Nanobody variants against a thioredoxin-like protein from Alphaproteobacteria

Target sequence: MNRIITLLALTMAFALPAAGSRAAELVMFERPGCVWCARFDAEIAPIYAKTEESRVAPLRRVDLNGPLPADLAGIDPGVFTPTFVVVKDGREIGRIRGYPGDAFFFGLLDRILSSTGSEPARL

Starting nanobody, with both chains numbered sequentially rather than by an antibody scheme: QVQLQESGGGLVQAGGSLRLSCAASGRTSSIEIMGWYRQAPGKEREFVATIDIGGLTNYADSVKGRFTISRDNAKNTVYLQMNSLKPEDTAVYYCAALAVRLYTDGDPHVLQVYWGQGTQVTVSS

In silico complex, binder last:
Amino acid sequence: MNRIITLLALTMAFALPAAGSRAAELVMFERPGCVWCARFDAEIAPIYAKTEESRVAPLRRVDLNGPLPADLAGIDPGVFTPTFVVVKDGREIGRIRGYPGDAFFFGLLDRILSSTGSEPARL
Amino acid sequence: QVQLQESGGGLVQAGGSLRLSCAASGRTSSIEIMGWYRQAPGKEREFVATIDIGGLTNYADSVKGRFTISRDNAKNTVYLQMNSLKPEDTAVYYCAALAVRLYTDGDPHVLQVYWGQGTQVTVSS
Repeated sequence: MNRIITLLALTMAFALPAAGSRAAELVMFERPGCVWCARFDAEIAPIYAKTEESRVAPLRRVDLNGPLPADLAGIDPGVFTPTFVVVKDGREIGRIRGYPGDAFFFGLLDRILSSTGSEPARL
Repeated sequence: QVQLQESGGGLVQAGGSLRLSCAASGRTSSIEIMGWYRQAPGKEREFVATIDIGGLTNYADSVKGRFTISRDNAKNTVYLQMNSLKPEDTAVYYCAALAVRLYTDGDPHVLQVYWGQGTQVTVSS
């Protein structure tokens, strides 16, 4: 009988890095019925996944009428919607209070992403 | 209230140059970013260039190396120098301005976006 059992040695502990220094997130704090949240949904949300900004900071939505997720406990969402917060490793990098329309949204976001970046000064 | 007035549009041959100006008037102290957008007939509005109050610029890829945005903060005026113009640059060019309130931490609170009425740029072959 083959006991290739040992093969069991199998449990390779993949030291896959758990999300150590992971990508940032663009957290959007929103409420149902928020007019400017709806404008973001119409103008930015449909195309955001194809942007370079989304590769650095994928969009994450948080409804302020619900409980704040535990991993965002250190982030004060405030009461104004929409509010956008760039979060990396549980820390706030910067925020935008309000939605400036599609004309300026990426300009404001890019200042946050570039000023603190995961790789500040690699330019 | 902020009003934006564009000037400098017109007809020019391909390879030529134009300089657009946009003067902001009214309560301009909260203006943080100004820029240019354009819209050709039947197309969506397209980003061209922005400049913030500290002079940081961004450009659309289609205009890099040909267009230069600049700003005179004392006059609340932004300029777009357009060189090596192509027929594809033909559009109505709109000035835009973003008003914010900055908190002590420097994070912007969006107040208002203002738009000019637009100025036509036509590049003939």

Every structure and binding effect described here was computed, not measured.

1. The Leu98 to Phe variant's predicted affinity sank far below that of the starting nanobody, which remained the working design. Leu98, in the binder's CDR3, had rested against a hydrophobic patch formed by target Pro100, Phe104 and Leu108. With Phe there, the nanobody could not be placed reliably on the target. The ring kept the position hydrophobic, so its shape may have been the problem.

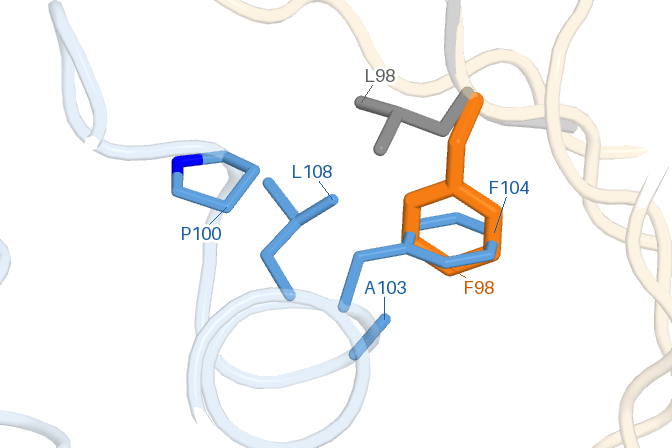
Leu98 to Phe laid onto the earlier pose, with the old side chain gray, the new one orange, and target Pro100, Ala103, Phe104 and Leu108 blue. Only one of the repeated predictions is pictured each time, with dashes for its possible hydrogen bonds; a bond that most other predictions lack is treated as absent in the text.

2. With Asp52 to Glu applied in CDR2, modelled binding was greatly reduced. The binder's Asp52 had formed a salt bridge with Arg111 on a target helix, and the variant had no dependable binding arrangement. Glu carries the same charge on a side chain one methylene longer, which suggests that the placement of the carboxylate mattered.

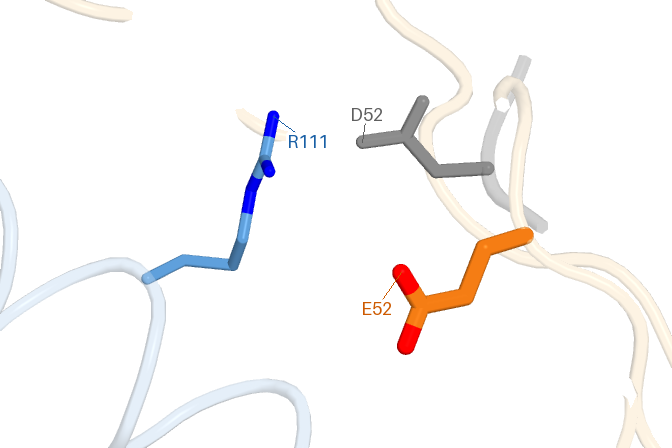
Asp52 to Glu beside target Arg111.

3. Per the model, Ile33 to Val in CDR1 lowered affinity sharply. Ile33 had lain against target Phe104 and Leu108, and no trustworthy complex emerged once it was shortened. Val keeps the branching but has one carbon fewer, so it may have left a gap against the hydrophobic face of the helix.

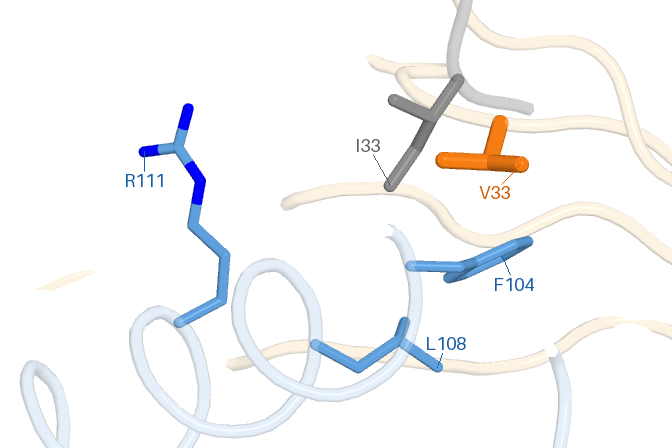
Ile33 to Val with target Phe104, Leu108 and Arg111.

4. When Leu98 to Met was introduced into the working design, predicted binding was severely weakened. Leucine's contacts with target Pro100, Phe104 and Leu108 gave way to an uncertain placement of the whole binder. Met is similar in size but unbranched and more flexible, and perhaps could not fill the same space as snugly.

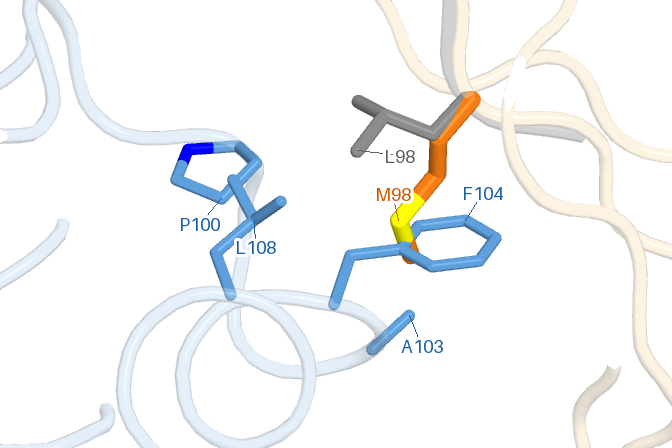
Leu98 to Met laid onto the earlier pose, near target Pro100, Ala103, Phe104 and Leu108.

5. The Val110 to Tyr variant's computed affinity fell well below that of the working design. In CDR3, Val110 had made a backbone-to-backbone hydrogen bond with target Arg97 and nestled against the target loop of Gly98, Tyr99 and Pro100. The variant found no convincing position. A residue held that close by its backbone plausibly had little room for a large ring.

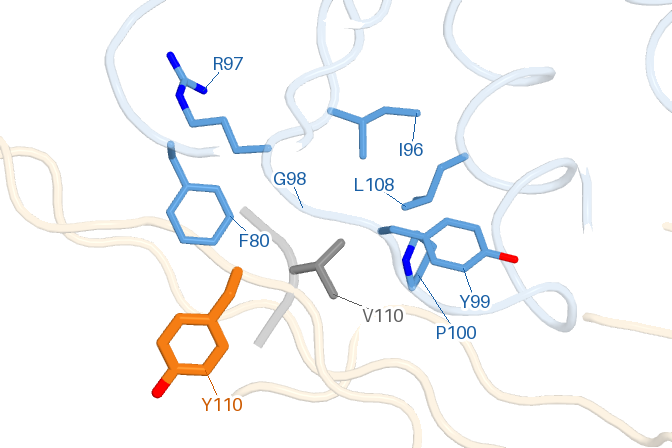
Val110 to Tyr laid onto the earlier pose, with target residues including Arg97, Gly98, Tyr99 and Pro100.

6. With Asp105 to Glu applied in CDR3, binding was predicted to be much reduced. The binder's Asp105 had only grazed target Arg97, yet the variant could not be modelled on the target with any certainty. So slight a contact did not explain so large a loss.

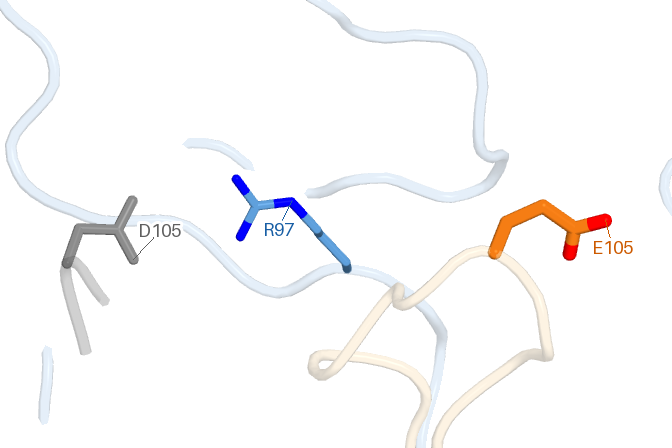
Asp105 to Glu laid onto the earlier pose, beside target Arg97.

7. Per the model, Glu32 to Asp in CDR1 lowered affinity by a wide margin. Glu32 had formed a salt bridge with target Arg111, and with Asp the complex became too uncertain to read. The shorter acid may have been unable to support the interface as it then stood, though the contacts could not establish this.

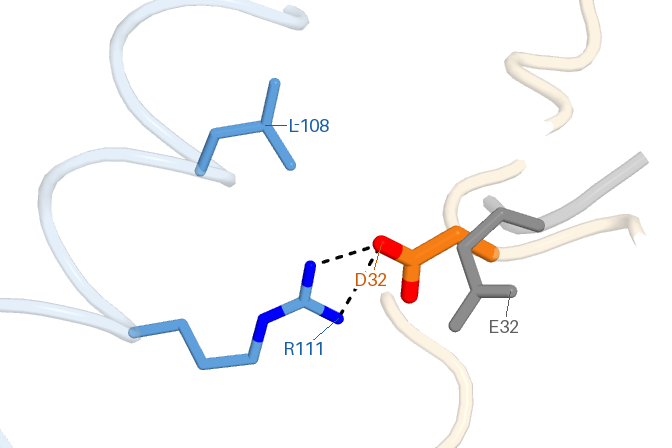
Glu32 to Asp with target Leu108 and Arg111.

8. When His109 to Leu was introduced into CDR3, modelled binding was weakened. His109 had leaned on target Phe80 and Arg97. The variant sat on the target differently, with Leu109 making a backbone-to-backbone hydrogen bond to target Arg95 instead. A purely hydrophobic side chain may have been a poor neighbour for the charged Arg97.

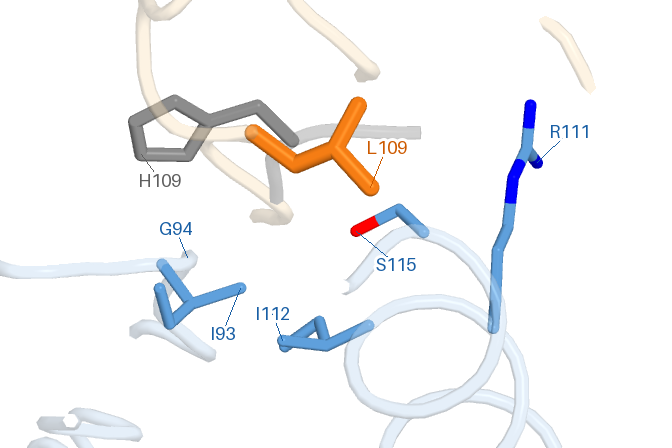
His109 to Leu, with the old binder laid onto the new pose near target Ile93, Gly94, Arg111, Ile112 and Ser115.

9. The Val110 to Ala variant's expected affinity dropped far below the working design's. Ala could in principle have kept the backbone hydrogen bond to target Arg97, but it offered less surface to target Gly98, Tyr99 and Pro100, and no reliable complex was found. Together with the Tyr result, this suggested a site sized for something close to valine.

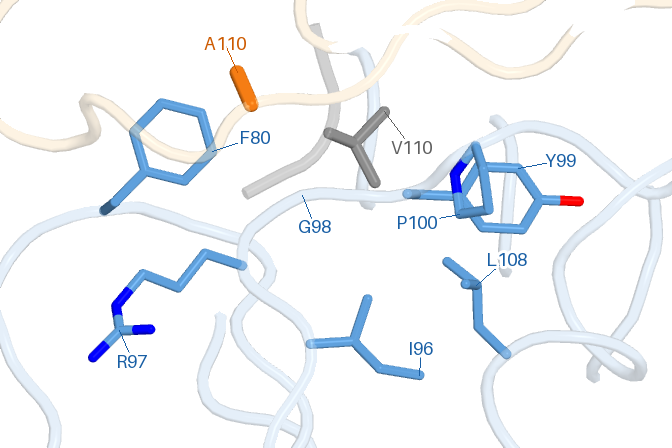
Val110 to Ala laid onto the earlier pose, with target residues including Arg97, Gly98, Tyr99 and Pro100.

10. With Tyr103 to Trp applied in CDR3, computed binding was heavily reduced. The binder's Tyr103 had rested against target Arg97, whereas the variant's position on the target was unresolved. Both rings can pair well with arginine, so the bulk of Trp or the loss of the hydroxyl seemed a likelier cause than the ring chemistry.

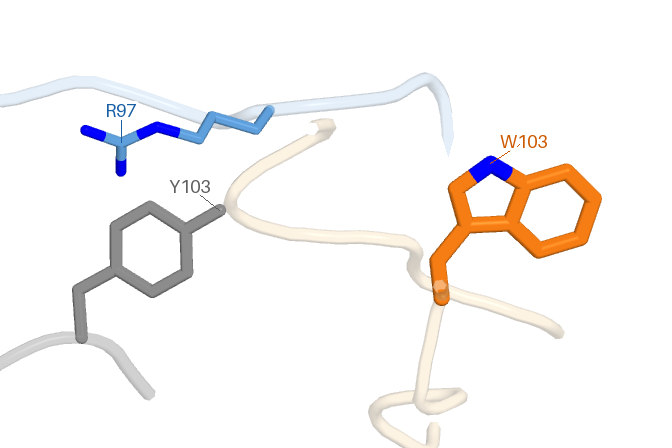
Tyr103 to Trp laid onto the earlier pose, beside target Arg97.

11. Per the model, Leu98 to Asn lowered affinity steeply. No credible arrangement replaced the one in which leucine met target Pro100, Phe104 and Leu108. Asn has a roughly similar outline but ends in a polar amide, which would presumably have had to shed water without finding hydrogen-bond partners among those side chains.

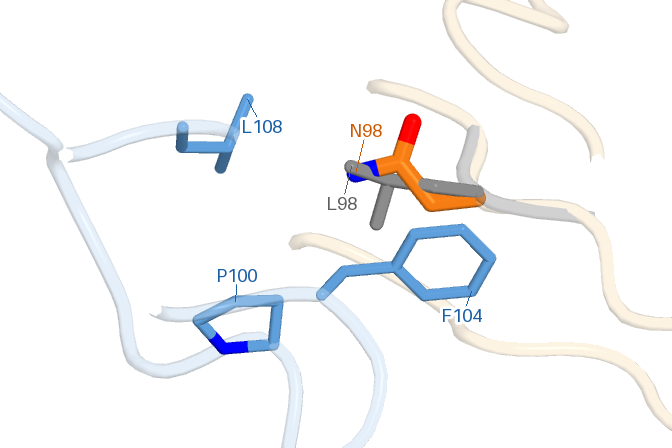
Leu98 to Asn laid onto the earlier pose, near target Pro100, Phe104 and Leu108.

12. When Leu98 to Tyr was introduced, predicted binding was greatly weakened, and the starting sequence stayed the working design. The binder again lacked a well-defined position once leucine was taken from target Pro100, Phe104 and Leu108. Aromatic, flexible and polar replacements had all fared badly, implying that this patch needed both leucine's shape and its hydrophobicity.

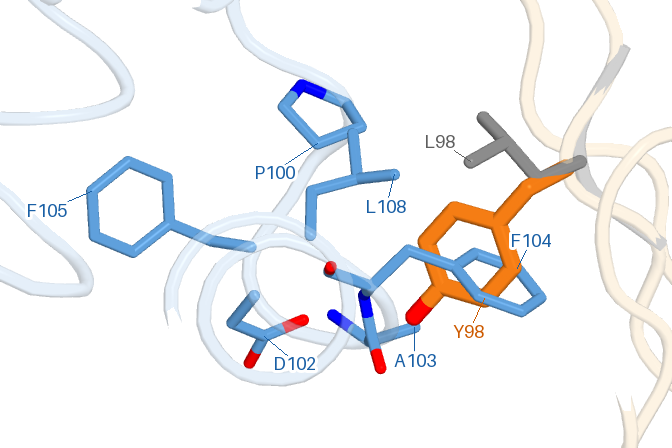
Leu98 to Tyr laid onto the earlier pose, with target residues including Pro100, Phe104, Phe105 and Leu108.

13. The Asn58 to Arg variant's predicted affinity rose above that of the working design. Asn58, in CDR2, had made no consistent contact with the target. Arg58 reached the target helix, lying against Phe106 and Asp110 and forming a salt bridge with the latter. Its length and positive charge probably let an idle position extend the interface. The change was carried forward.

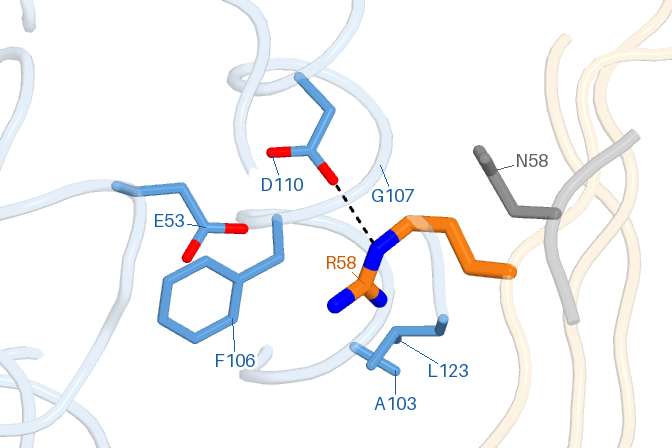
Asn58 to Arg with target residues including Glu53, Phe106 and Asp110.

14. With Gly106 to Phe applied to CDR3 of the new working design, modelled binding was strongly reduced. Neither residue touched the target steadily. Elsewhere, binder Leu111 gained contact with target Pro100, and binder Asp107 no longer sat near the like-charged target Glu92. However, binder Glu32 lost its packing against target Arg111, and binder Tyr37 lost its hydrogen bond to the backbone of target Ala103. Glycine may have allowed a loop shape that Phe disturbed, and it was retained.

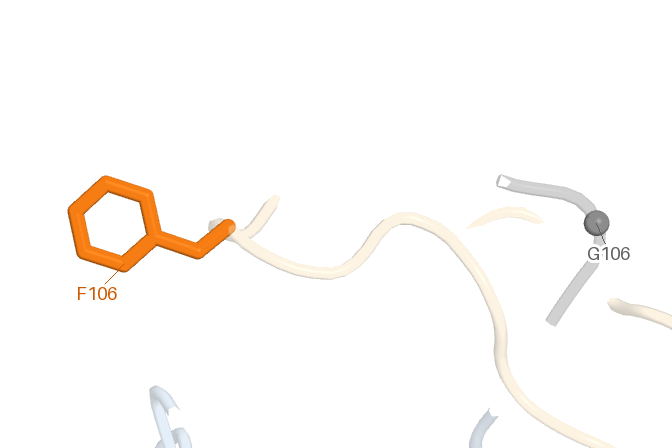
Gly106 to Phe, with the old binder laid onto the new pose and no target residue near enough to draw.

15. Per the model, Glu32 to Asp, now made alongside Arg58, boosted affinity. Asp32 kept the salt bridge to target Arg111 without Glu's packing against it, while binder Leu56 came into contact with that arginine. The binder's framework Arg45 also gained a salt bridge to target Asp102. In exchange, binder Asp107 lost a hydrogen bond to the backbone of target Arg95, and binder Pro108 lost contact with target Ile96. The same change had done very badly in variant 7, so Arg58 presumably steadied the complex enough for the shorter acid to be useful. Asp32 joined the working design.

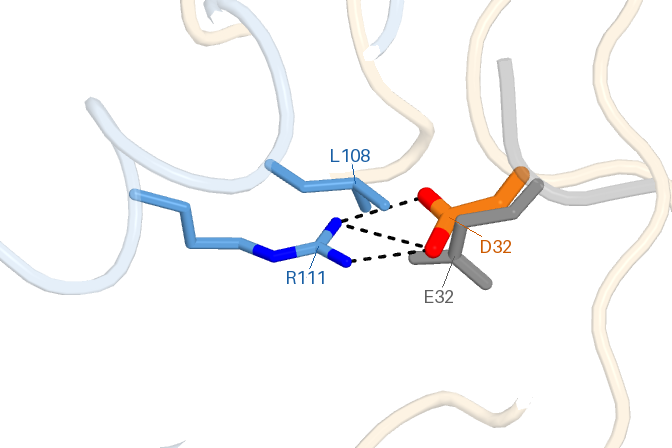
Glu32 to Asp beside target Leu108 and Arg111.

16. When His109 to Glu was introduced into the working design, computed binding was improved. Glu109 lay against target Phe80 and Arg97, as His had. Nearby, binder Asp107 gained contact with target Gly94 and recovered its hydrogen bond to the backbone of target Arg95, although binder Asp105 came close to the like-charged target Glu92. An acid plausibly suited the positive Arg97, but Glu109 showed no salt bridge, so the benefit may have come from better seating of CDR3. The change was kept.

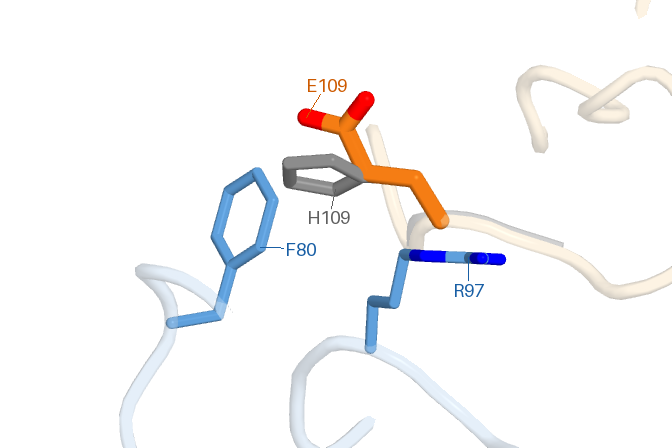
His109 to Glu with target Phe80 and Arg97.

17. The Asp105 to Asn variant's predicted affinity stayed about level with the working design's. By now Asp105 had a salt bridge to target Arg97 as well as its unfavorable proximity to target Glu92, and the neutral Asn made no lasting contact. Binder Pro108 regained contact with target Ile96, while binder Asp107 lost its contact with target Gly94 and its backbone hydrogen bond to target Arg97. Removing an attraction and a repulsion together may have roughly cancelled out. The working design kept Asp105.

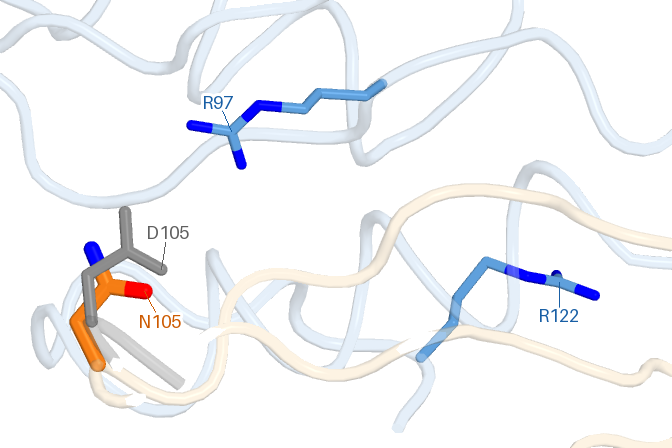
Asp105 to Asn with target Arg97 and Arg122.

18. With Glu109 to Asp applied, binding was expected to be greatly reduced. Where Glu had reached target Phe80 and Arg97, Asp only brushed Arg97. Binder Asp105 also lost its salt bridge to that arginine, and binder Val110 came away from target Gly98 and Tyr99. Negative charge alone was apparently not enough at this position, and Glu's extra length probably helped hold the neighbouring loop in place. The change was dropped.

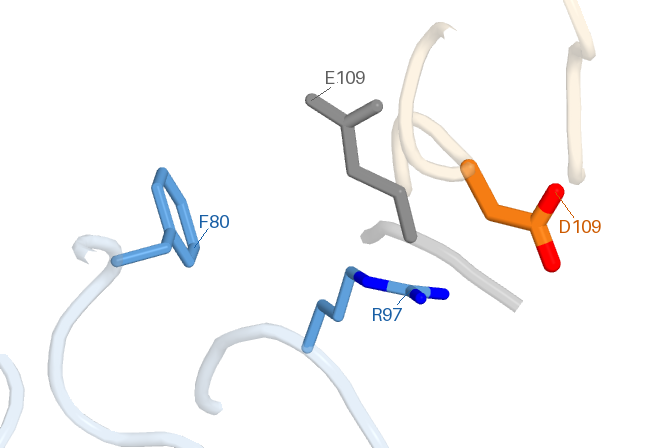
Glu109 to Asp with target Phe80 and Arg97.

The best design overall was variant 16, which combined Asn58 to Arg, Glu32 to Asp and His109 to Glu. It was predicted to bind far better than the start, and its interface was modelled with confidence.

Final sequence: QVQLQESGGGLVQAGGSLRLSCAASGRTSSIDIMGWYRQAPGKEREFVATIDIGGLTRYADSVKGRFTISRDNAKNTVYLQMNSLKPEDTAVYYCAALAVRLYTDGDPEVLQVYWGQGTQVTVSS

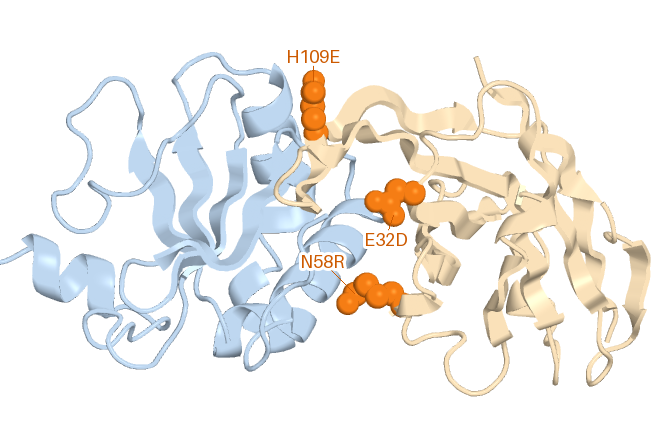
The whole final complex, with the target pale blue, the binder pale orange and the side chains that differ from the start as orange spheres.

For this target, the predictions favor a closely fitted hydrophobic centre. Binder Ile33 and Leu98 covered target Phe104 and Leu108, with binder Thr50, Ala96 and Val113 also around Phe104 and framework Tyr37 and Phe47 against target Ala103. Binder Val110 fitted the target loop from Gly98 to Pro100 and, along with binder Pro108, paired its backbone with that of target Arg97.

Around that centre, they favor charged side chains of suitable reach. Binder Asp32 and Asp52 both paired with target Arg111, although Asp beat Glu at position 32 only with Arg58 present. That long, positive side chain bridged to target Glu53 and Asp110 in the final model and lay against target Phe106. Near target Arg97, the preferred binder residues were Tyr103 and Glu109, the latter long enough to meet target Phe80 too. Binder position 105 did about equally well with Asp or Asn in the final background.

The predictions argue against Phe, Tyr, Met or Asn at binder position 98, a much larger or smaller residue at 110, Val at 33, Trp at 103, Phe in place of Gly106, Glu at 52 or 105, and Leu or Asp at 109. Several of these look conservative, but at this interface a single carbon was often enough to make a large difference to predicted binding.